# Minibinder substitutions against HyCI

The target is hydrogenase 3 maturation endopeptidase HyCI, from Euryarchaeota.

Target sequence: MVDMVLGIGNTLNGDDGVGCYVARHLEKTGWISLDCGTVPENFTGIVRRERPDLLVLVDAADMHLPPGEYRIIPGNLIEEVGTGTHALPLSHLIDFLAPVAGEILFIGIQPGSLGTGDPLSGKVKRSGDEVIRIIGERRLDSIRVLETGKDMD

Starting binder sequence: NEKKEKKEFLKNLLTNAIEKLLDFEKNLKSIENPKENLEDLEENIDFILEYAKKEEEKLDDDDDEEDVDVDYFTHSKKKTVSSIYKKLQ

Folding the sequences together gives this model.
Amino acid sequence: MVDMVLGIGNTLNGDDGVGCYVARHLEKTGWISLDCGTVPENFTGIVRRERPDLLVLVDAADMHLPPGEYRIIPGNLIEEVGTGTHALPLSHLIDFLAPVAGEILFIGIQPGSLGTGDPLSGKVKRSGDEVIRIIGERRLDSIRVLETGKDMD
Amino acid sequence: NEKKEKKEFLKNLLTNAIEKLLDFEKNLKSIENPKENLEDLEENIDFILEYAKKEEEKLDDDDDEEDVDVDYFTHSKKKTVSSIYKKLQ
């Protein structure tokens, strides 16, 4: 059984690169991790061929939380979060990929610094490292689910 | 709005698919197992075209913005694939 991670983001814009960071640094048997940059739509052919039971998308997301916080973003909230400088909303990508994957999870990581040329901030990098560990250990149920009233208020 | 975002998503999906096919043609001599890899690429593009056609049929097309012309991309794919097969002969 092969599961997949798509890391999404723009590494030229500080913490917006955290999804790419996660994908590049996840090295674990049973996972195919792909650094998609800003064009995850270019990787749909690989997802369709692999037909993963679990597809995990990782991206920076403005959830109105402190930098470094991370959540599973449920489908009904995907259009409510800001995904930084990405050209395309992830909801359309998820709709396109739904028939070719068993379960799709979206992990958003709250960015702090988005400046052109900025490195990942220390806090967001540490959160990326935590997410890598959680994915590799298959403990995704330990990640809190984003809630409108508790988190985005 | 959501319709504008969906049209942009479809256009980008189709444009990127055709660009991959054109890059394949441009780099054909350096591609290992080009017939097998072309068949894989064709299958993925056809999947994208099928999805885009279904989604475009759901969209109201009386907007002033240019609609996604899925047929244009279908013809572009067929033309480029035909060109690649001629080069592989």

Nothing here is measured in a lab: every structure and every outcome is a computed prediction.

Trial 1. Swap in E5W and E8M and predicted binding weakens. In the starting binder, E5 on helix 1 only grazes target P89 and H92, and E8 has no stable partner. The variant cannot be placed on the target with confidence, so its contacts offer no explanation. The starting design remains the parent sequence.

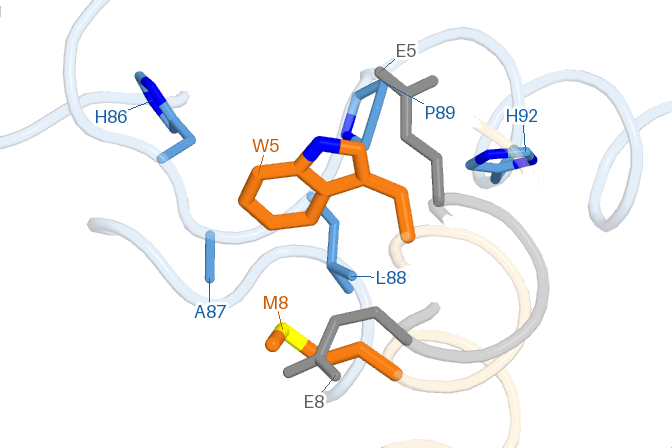
E5W and E8M near target L88, P89 and H92, with old side chains in gray, new ones in orange and target residues in blue. Each close-up shows one of several predicted models, with close polar atoms joined by dashes; the text counts only contacts that most of the models share.

Trial 2. Relative to the parent sequence, N12I with N44D makes a far better predicted binder. Both asparagines make only marginal contact. On helix 1, the new I12 packs against target E41 and L88, while on helix 2, D44 forms salt bridges with target R48 and R49. Binder N16 stops packing against target N42. Added nonpolar contact and a carboxylate facing arginines could each account for the gain, and both substitutions are carried forward.

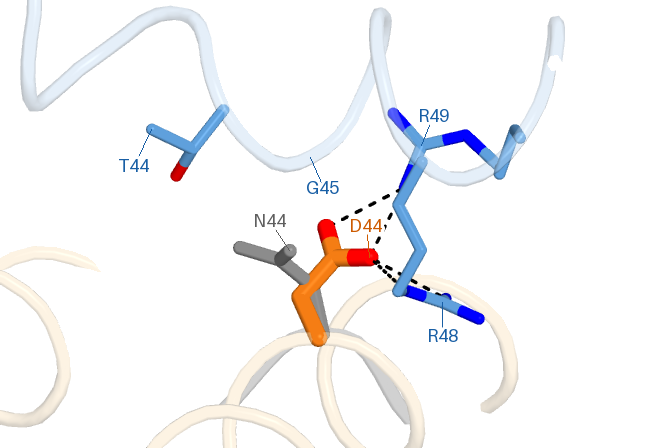
N44D with target T44, G45, R48 and R49.

Trial 3. In silico, the affinity of the I12N, L13I, E43S and D44I variant falls far below that of the parent sequence. Binder I12 gives up its packing on target E41 and L88, L13 its packing on target F96, and E43 and D44 their salt bridges to the target's arginines. The binder adopts a different pose, in which none of the new residues holds a steady contact. Removing nonpolar and charged anchors together probably leaves too little to hold the original arrangement.

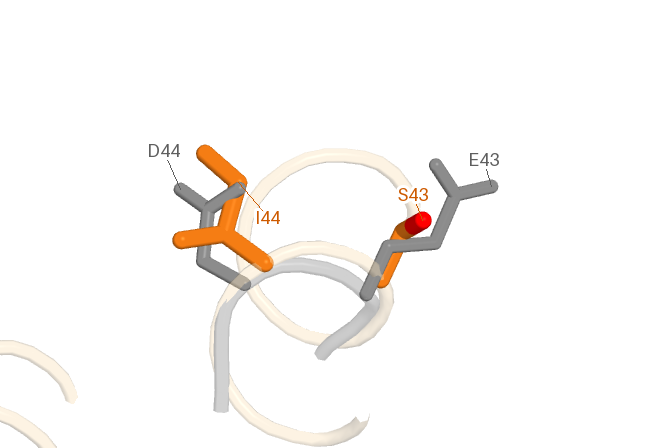
D44I and E43S, with the old binder laid onto the new pose and no target residue close enough to draw.

Trial 4. Predicted binding by the E2R and F47Y variant surpasses that of the parent sequence. Binder E2, at the start of helix 1, sits near the like-charged target E79, and arginine turns that likely repulsion into a salt bridge. On helix 2, Y47 keeps the phenylalanine's packing on target R48 and F96 but not V100. Elsewhere, binder E5 gains a hydrogen bond to target H92 and binder D40 a salt bridge to target R49, while binder K6 and Y51 lose their polar links to target D95. The charge reversal is the more obvious explanation, though it is not tested alone. Both substitutions are kept.

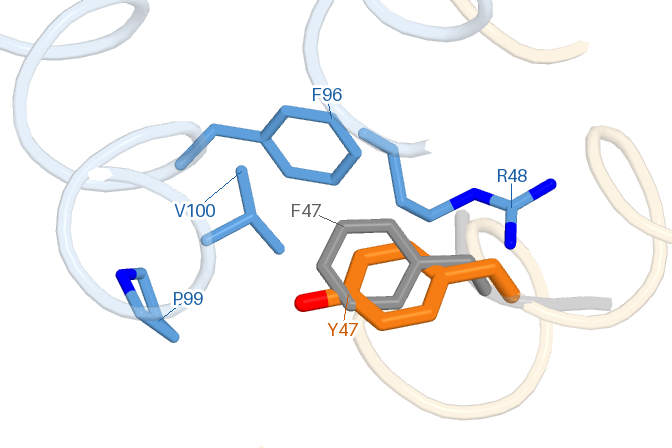
F47Y with target R48, F96, P99 and V100.

Trial 5. E5L, K6M, E8D and Y47W together have essentially no predicted effect on binding. Binder L5 loses the glutamate's hydrogen bond to target H92, along with its unfavorable proximity to target E79. Binder M6 packs on that histidine as lysine does, and position 8 stays out of contact. The larger W47 ring adds target T44 and V100 to its neighbors, but the salt bridges from binder D40 to target R49 and from binder D44 to target R48 disappear. Gains and losses may cancel, and the parent sequence stands.

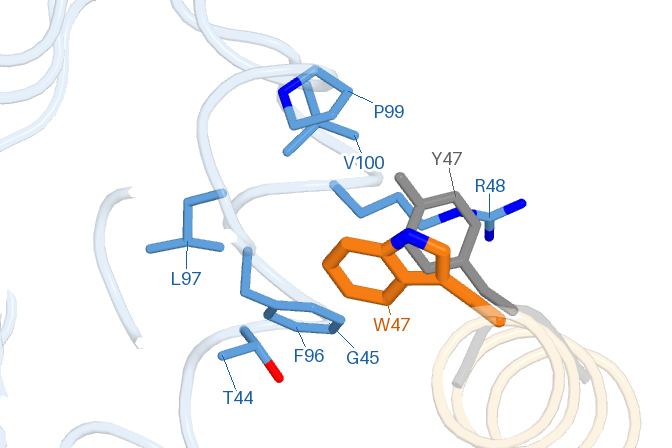
Y47W with target T44, R48, F96 and V100.

Trial 6. Swap in F9V and D44E and the modelled binding is much weaker. Binder F9, on helix 1, lies against target L88, H92, L93 and F96, and the smaller valine reaches only L88 and H92. Binder E44 retains the aspartate's charge, yet packs on target G45 instead of pairing with R48 and R49. This suggests that side-chain length matters at both positions, although their shares of the loss cannot be separated.

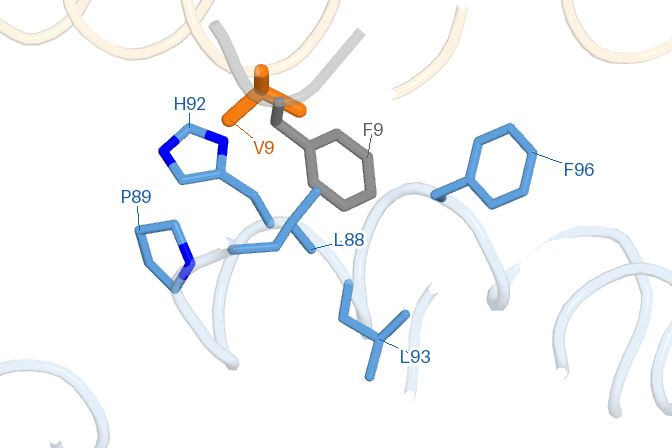
F9V with target L88, H92, L93 and F96.

Trial 7. Relative to the parent sequence, I48W with Y51F gives a far poorer predicted binder. Both original residues sit on helix 2 and pack against target F96. No reliable pose emerges for the variant. Tryptophan may crowd that shared surface, or the tyrosine hydroxyl may matter, but there are no contacts to decide between these ideas.

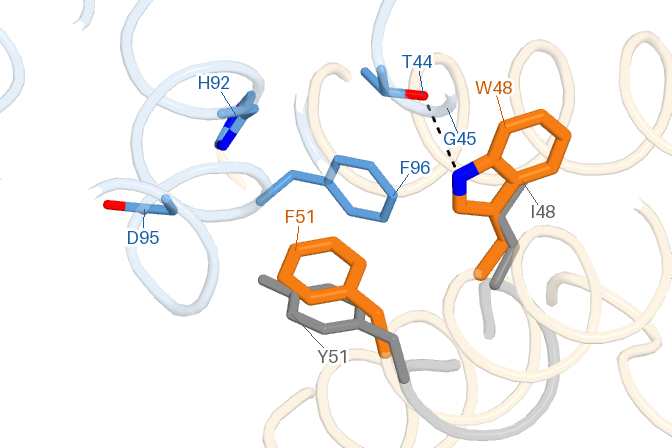
I48W and Y51F near target H92, D95 and F96.

Trial 8. Computed affinity declines from that of the parent sequence with R2N and F9M. The neutral binder N2 loses the salt bridge to target E79 and only brushes target H92. Binder M9 still packs on target L88, H92 and F96 but misses L93. A flexible methionine plausibly fills this patch less completely than a phenyl ring, though the lost charge pair could also explain the decline.

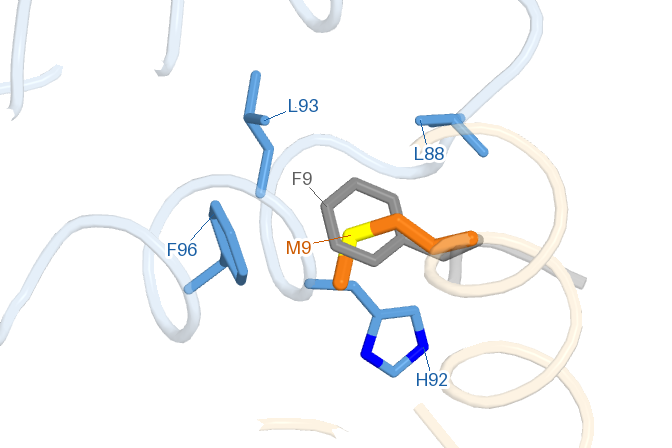
F9M with target L88, H92, L93 and F96.

Trial 9. Predicted binding by the F9L, E43A, Y47L and Y51H variant trails that of the parent sequence by a wide margin. Binder F9, Y47 and Y51 all pack on target F96, whereas binder E43 has only slight contact with target R48. The variant's placement is uncertain. Replacing these rings with smaller or more polar groups probably undermines the nonpolar center of the interface.

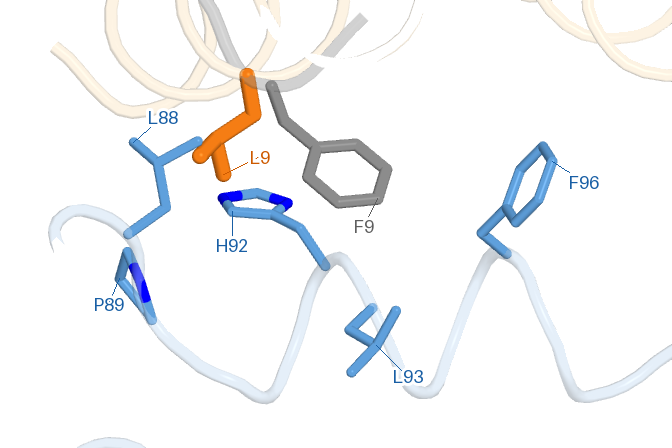
F9L near target L88, H92, L93 and F96, with the variant laid onto the earlier design's pose.

Trial 10. K6L and K20Q, both on helix 1, are predicted to be favorable for binding. Binder L6 makes less contact with target H92 than lysine does. Binder Q20 keeps the hydrogen bond to the backbone of target N42 but no longer packs against that residue, and binder F9 picks up contact with target E41. These small shifts do not clearly explain the improvement. The variant becomes the parent sequence.

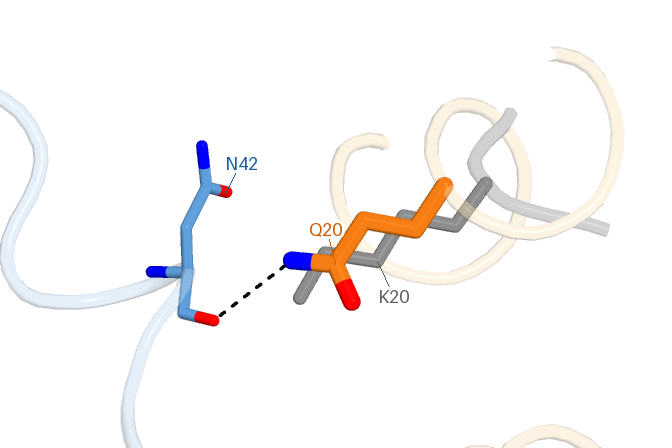
K20Q with target N42.

Trial 11. Swap in R2W, L6A, D44N and Y51F and the binder is expected to bind far more weakly. Binder W2 packs on target E79, S91 and H92 but cannot form arginine's salt bridge. Binder N44, close to aspartate in shape but uncharged, loses the pairing with target R48 and R49. Binder A6, like the leucine, only skims target H92, and binder F51 packs on target D95 as well as F96. The extra packing appears to be a poor trade for the lost charge pairs.

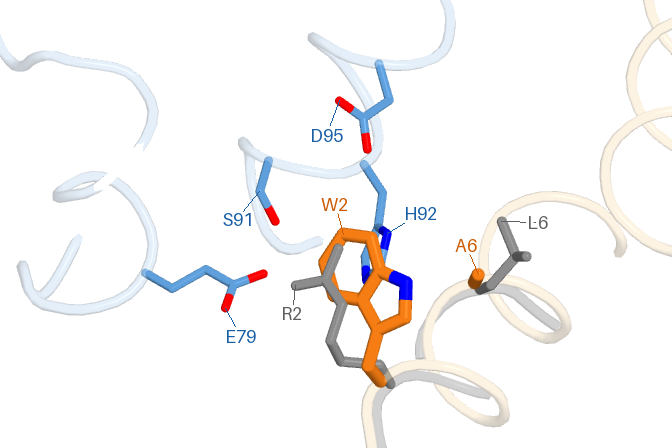
R2W and L6A with target E79, S91, H92 and D95.

Trial 12. Relative to the parent sequence, F9Y with Y51L makes a much poorer binder in the model. The pose shifts: binder Y9 leaves target H92, L93 and F96, hydrogen bonds to target E41, and packs on target A87 and L88. Binder L51 moves from target F96 to L88 and H92, and binder R2 loses its salt bridge to target E79. The added hydroxyl may be unwelcome in the phenylalanine's largely nonpolar site, though losing the ring at position 51 could also drive the shift.

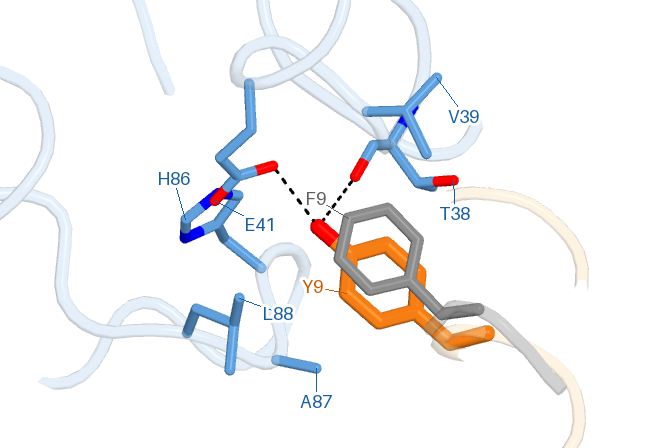
F9Y with target E41, A87 and L88, with the old binder laid onto the new pose.

Trial 13. In silico, the L6Y and Y47E variant's affinity drops steeply from that of the parent sequence. Binder L6 has only a light contact with target H92, while binder Y47 packs on target R48 and F96. The variant has no dependable pose. Glutamate might seem a natural partner for that arginine, but it removes a ring and would put charge beside the target's F96, which is one possible reason for the drop.

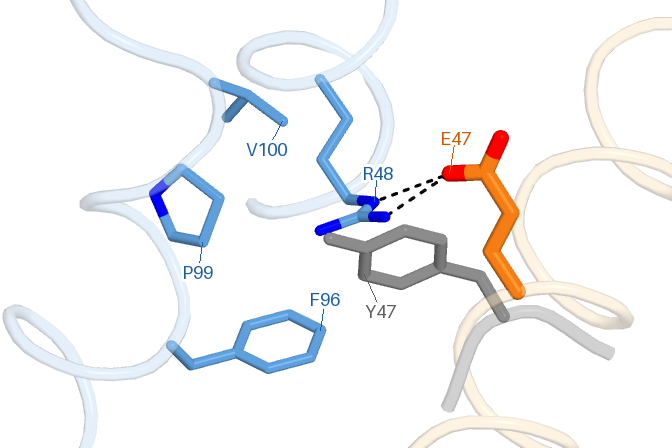
Y47E near target R48, F96, P99 and V100.

Trial 14. Modelled binding by the L13H and Y47L variant falls well short of the parent sequence. Binder H13 keeps the leucine's packing on target E41 and F96 and adds hydrogen bonds to target T44 and the E41 backbone. Binder L47 retains target R48 but loses F96, and binder F9 and I12 lose contact with target E41. The new hydrogen bonds may not repay the cost of burying a polar group and removing an aromatic one.

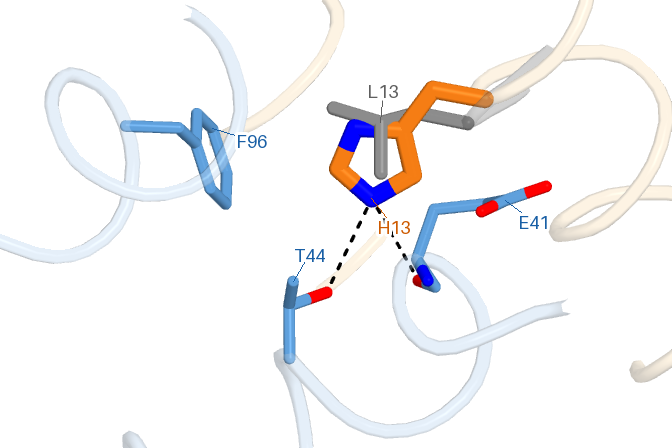
L13H with target E41, T44 and F96.

Trial 15. E43D and D44F are computed to be strongly unfavorable for binding. Binder E43 is only loosely in touch with target R48, but binder D44 forms salt bridges with target R48 and R49. The variant cannot be positioned with any certainty. A bulky, uncharged ring at position 44 is the likelier cause, since it cannot pair with the arginines.

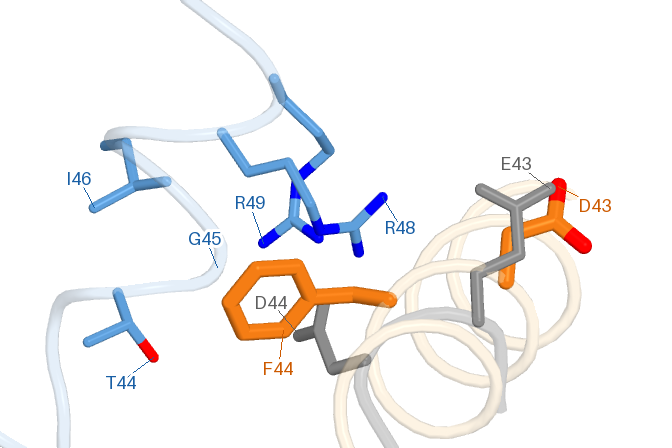
D44F and E43D near target G45, R48 and R49, with the variant laid onto the earlier design's pose.

Trial 16. Swap in E5T, N16S, N33D and I45A and predicted binding strengthens. Binder T5 keeps the hydrogen bond to target H92 and gives up some packing, but removes a negative charge near target E79. Binder S16, on helix 1, still hydrogen bonds to target N42, and now also packs on target E41 and bonds to its backbone. Neither binder position 33, in a loop, nor 45, on helix 2, has a steady target contact before or after. Binder L6 now packs on target H92 and makes a backbone hydrogen bond with it, and binder E43 pairs with target R48. The small polar residues may let helix 1 seat better, and all four substitutions are carried forward.

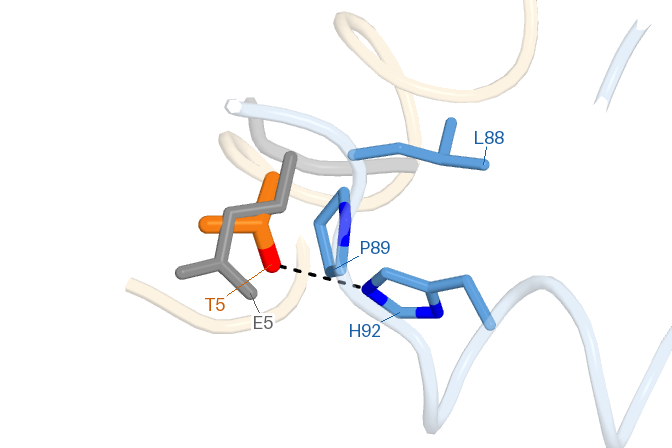
E5T with target L88, P89 and H92.

Trial 17. Relative to the parent sequence, L6T, Q20F, D44Q and I48M make a far poorer predicted binder. In the parent, binder L6 lies against target H92, Q20 skirts target E41 and N42, D44 pairs with target R48 and R49, and I48 packs on target F96. With no trustworthy pose, the cause stays open, although losing the aspartate fits the earlier results at position 44.

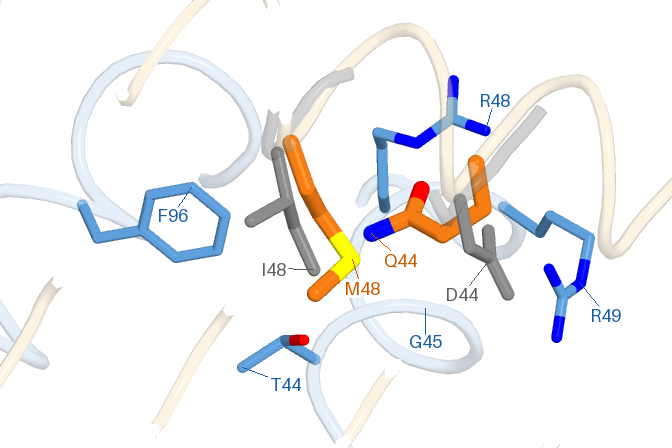
D44Q and I48M near target R48, R49 and F96, with the variant laid onto the earlier design's pose.

Trial 18. The computed affinity of the L6K and L28I variant is on par with that of the parent sequence. Binder K6 packs on target H92 and makes the same backbone hydrogen bond as leucine, probably because that bond does not depend on the side chain and both residues offer a nonpolar stretch. Binder position 28, on helix 1, has no lasting target contact in either form. The parent sequence is retained.

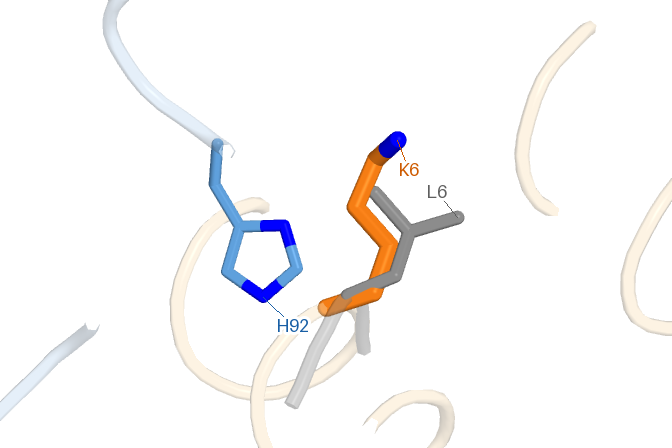
L6K with target H92.

The best design overall comes from trial 16. It has a confidently modelled interface and is predicted to bind far better than the start, carrying E2R, E5T, K6L, N12I, N16S, K20Q, N33D, N44D, I45A and F47Y.

Final binder sequence: NRKKTLKEFLKILLTSAIEQLLDFEKNLKSIEDPKENLEDLEEDADYILEYAKKEEEKLDDDDDEEDVDVDYFTHSKKKTVSSIYKKLQ

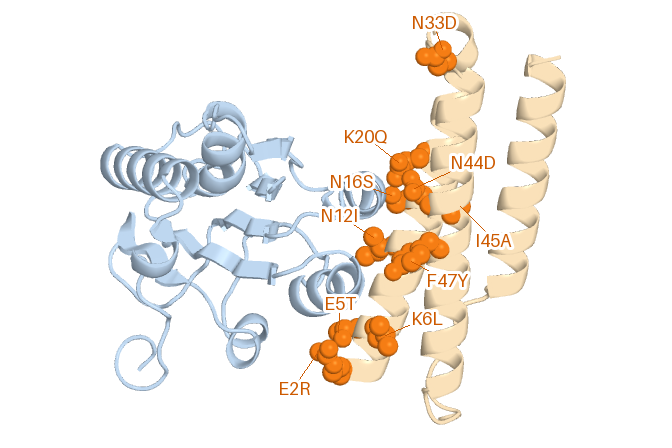
The whole final complex, with the target in pale blue, the binder in pale orange and side chains that differ from the start as orange spheres.

The predictions favor a nonpolar center built around target F96, which binder F9, L13, Y47, I48 and Y51 all contact. Binder F9 also covers target L88, H92 and L93, and binder I12 extends the packing to target E41 and L88. Phenylalanine is preferred at binder position 9, and an aromatic ring at 47, where phenylalanine, tyrosine and tryptophan all appear workable. Every variant that replaces binder F9, L13, I48 or Y51 fares worse, though always alongside other substitutions.

Around that center, the predictions favor complementary charge. Binder D44, supported by D40 and E43, faces target R48 and R49, and no variant with another residue at 44, even glutamate, matches its aspartate-bearing parent. Binder R2 pairs with target E79 and D95. Small hydroxyl-bearing residues suit binder positions 5 and 16, bonding to target H92 and to target E41 and N42 respectively, while binder position 6 accepts leucine or lysine.

The predictions argue against acidic residues near target E79, against shrinking the central rings or putting charge among them, and against trading salt bridges for extra bulk.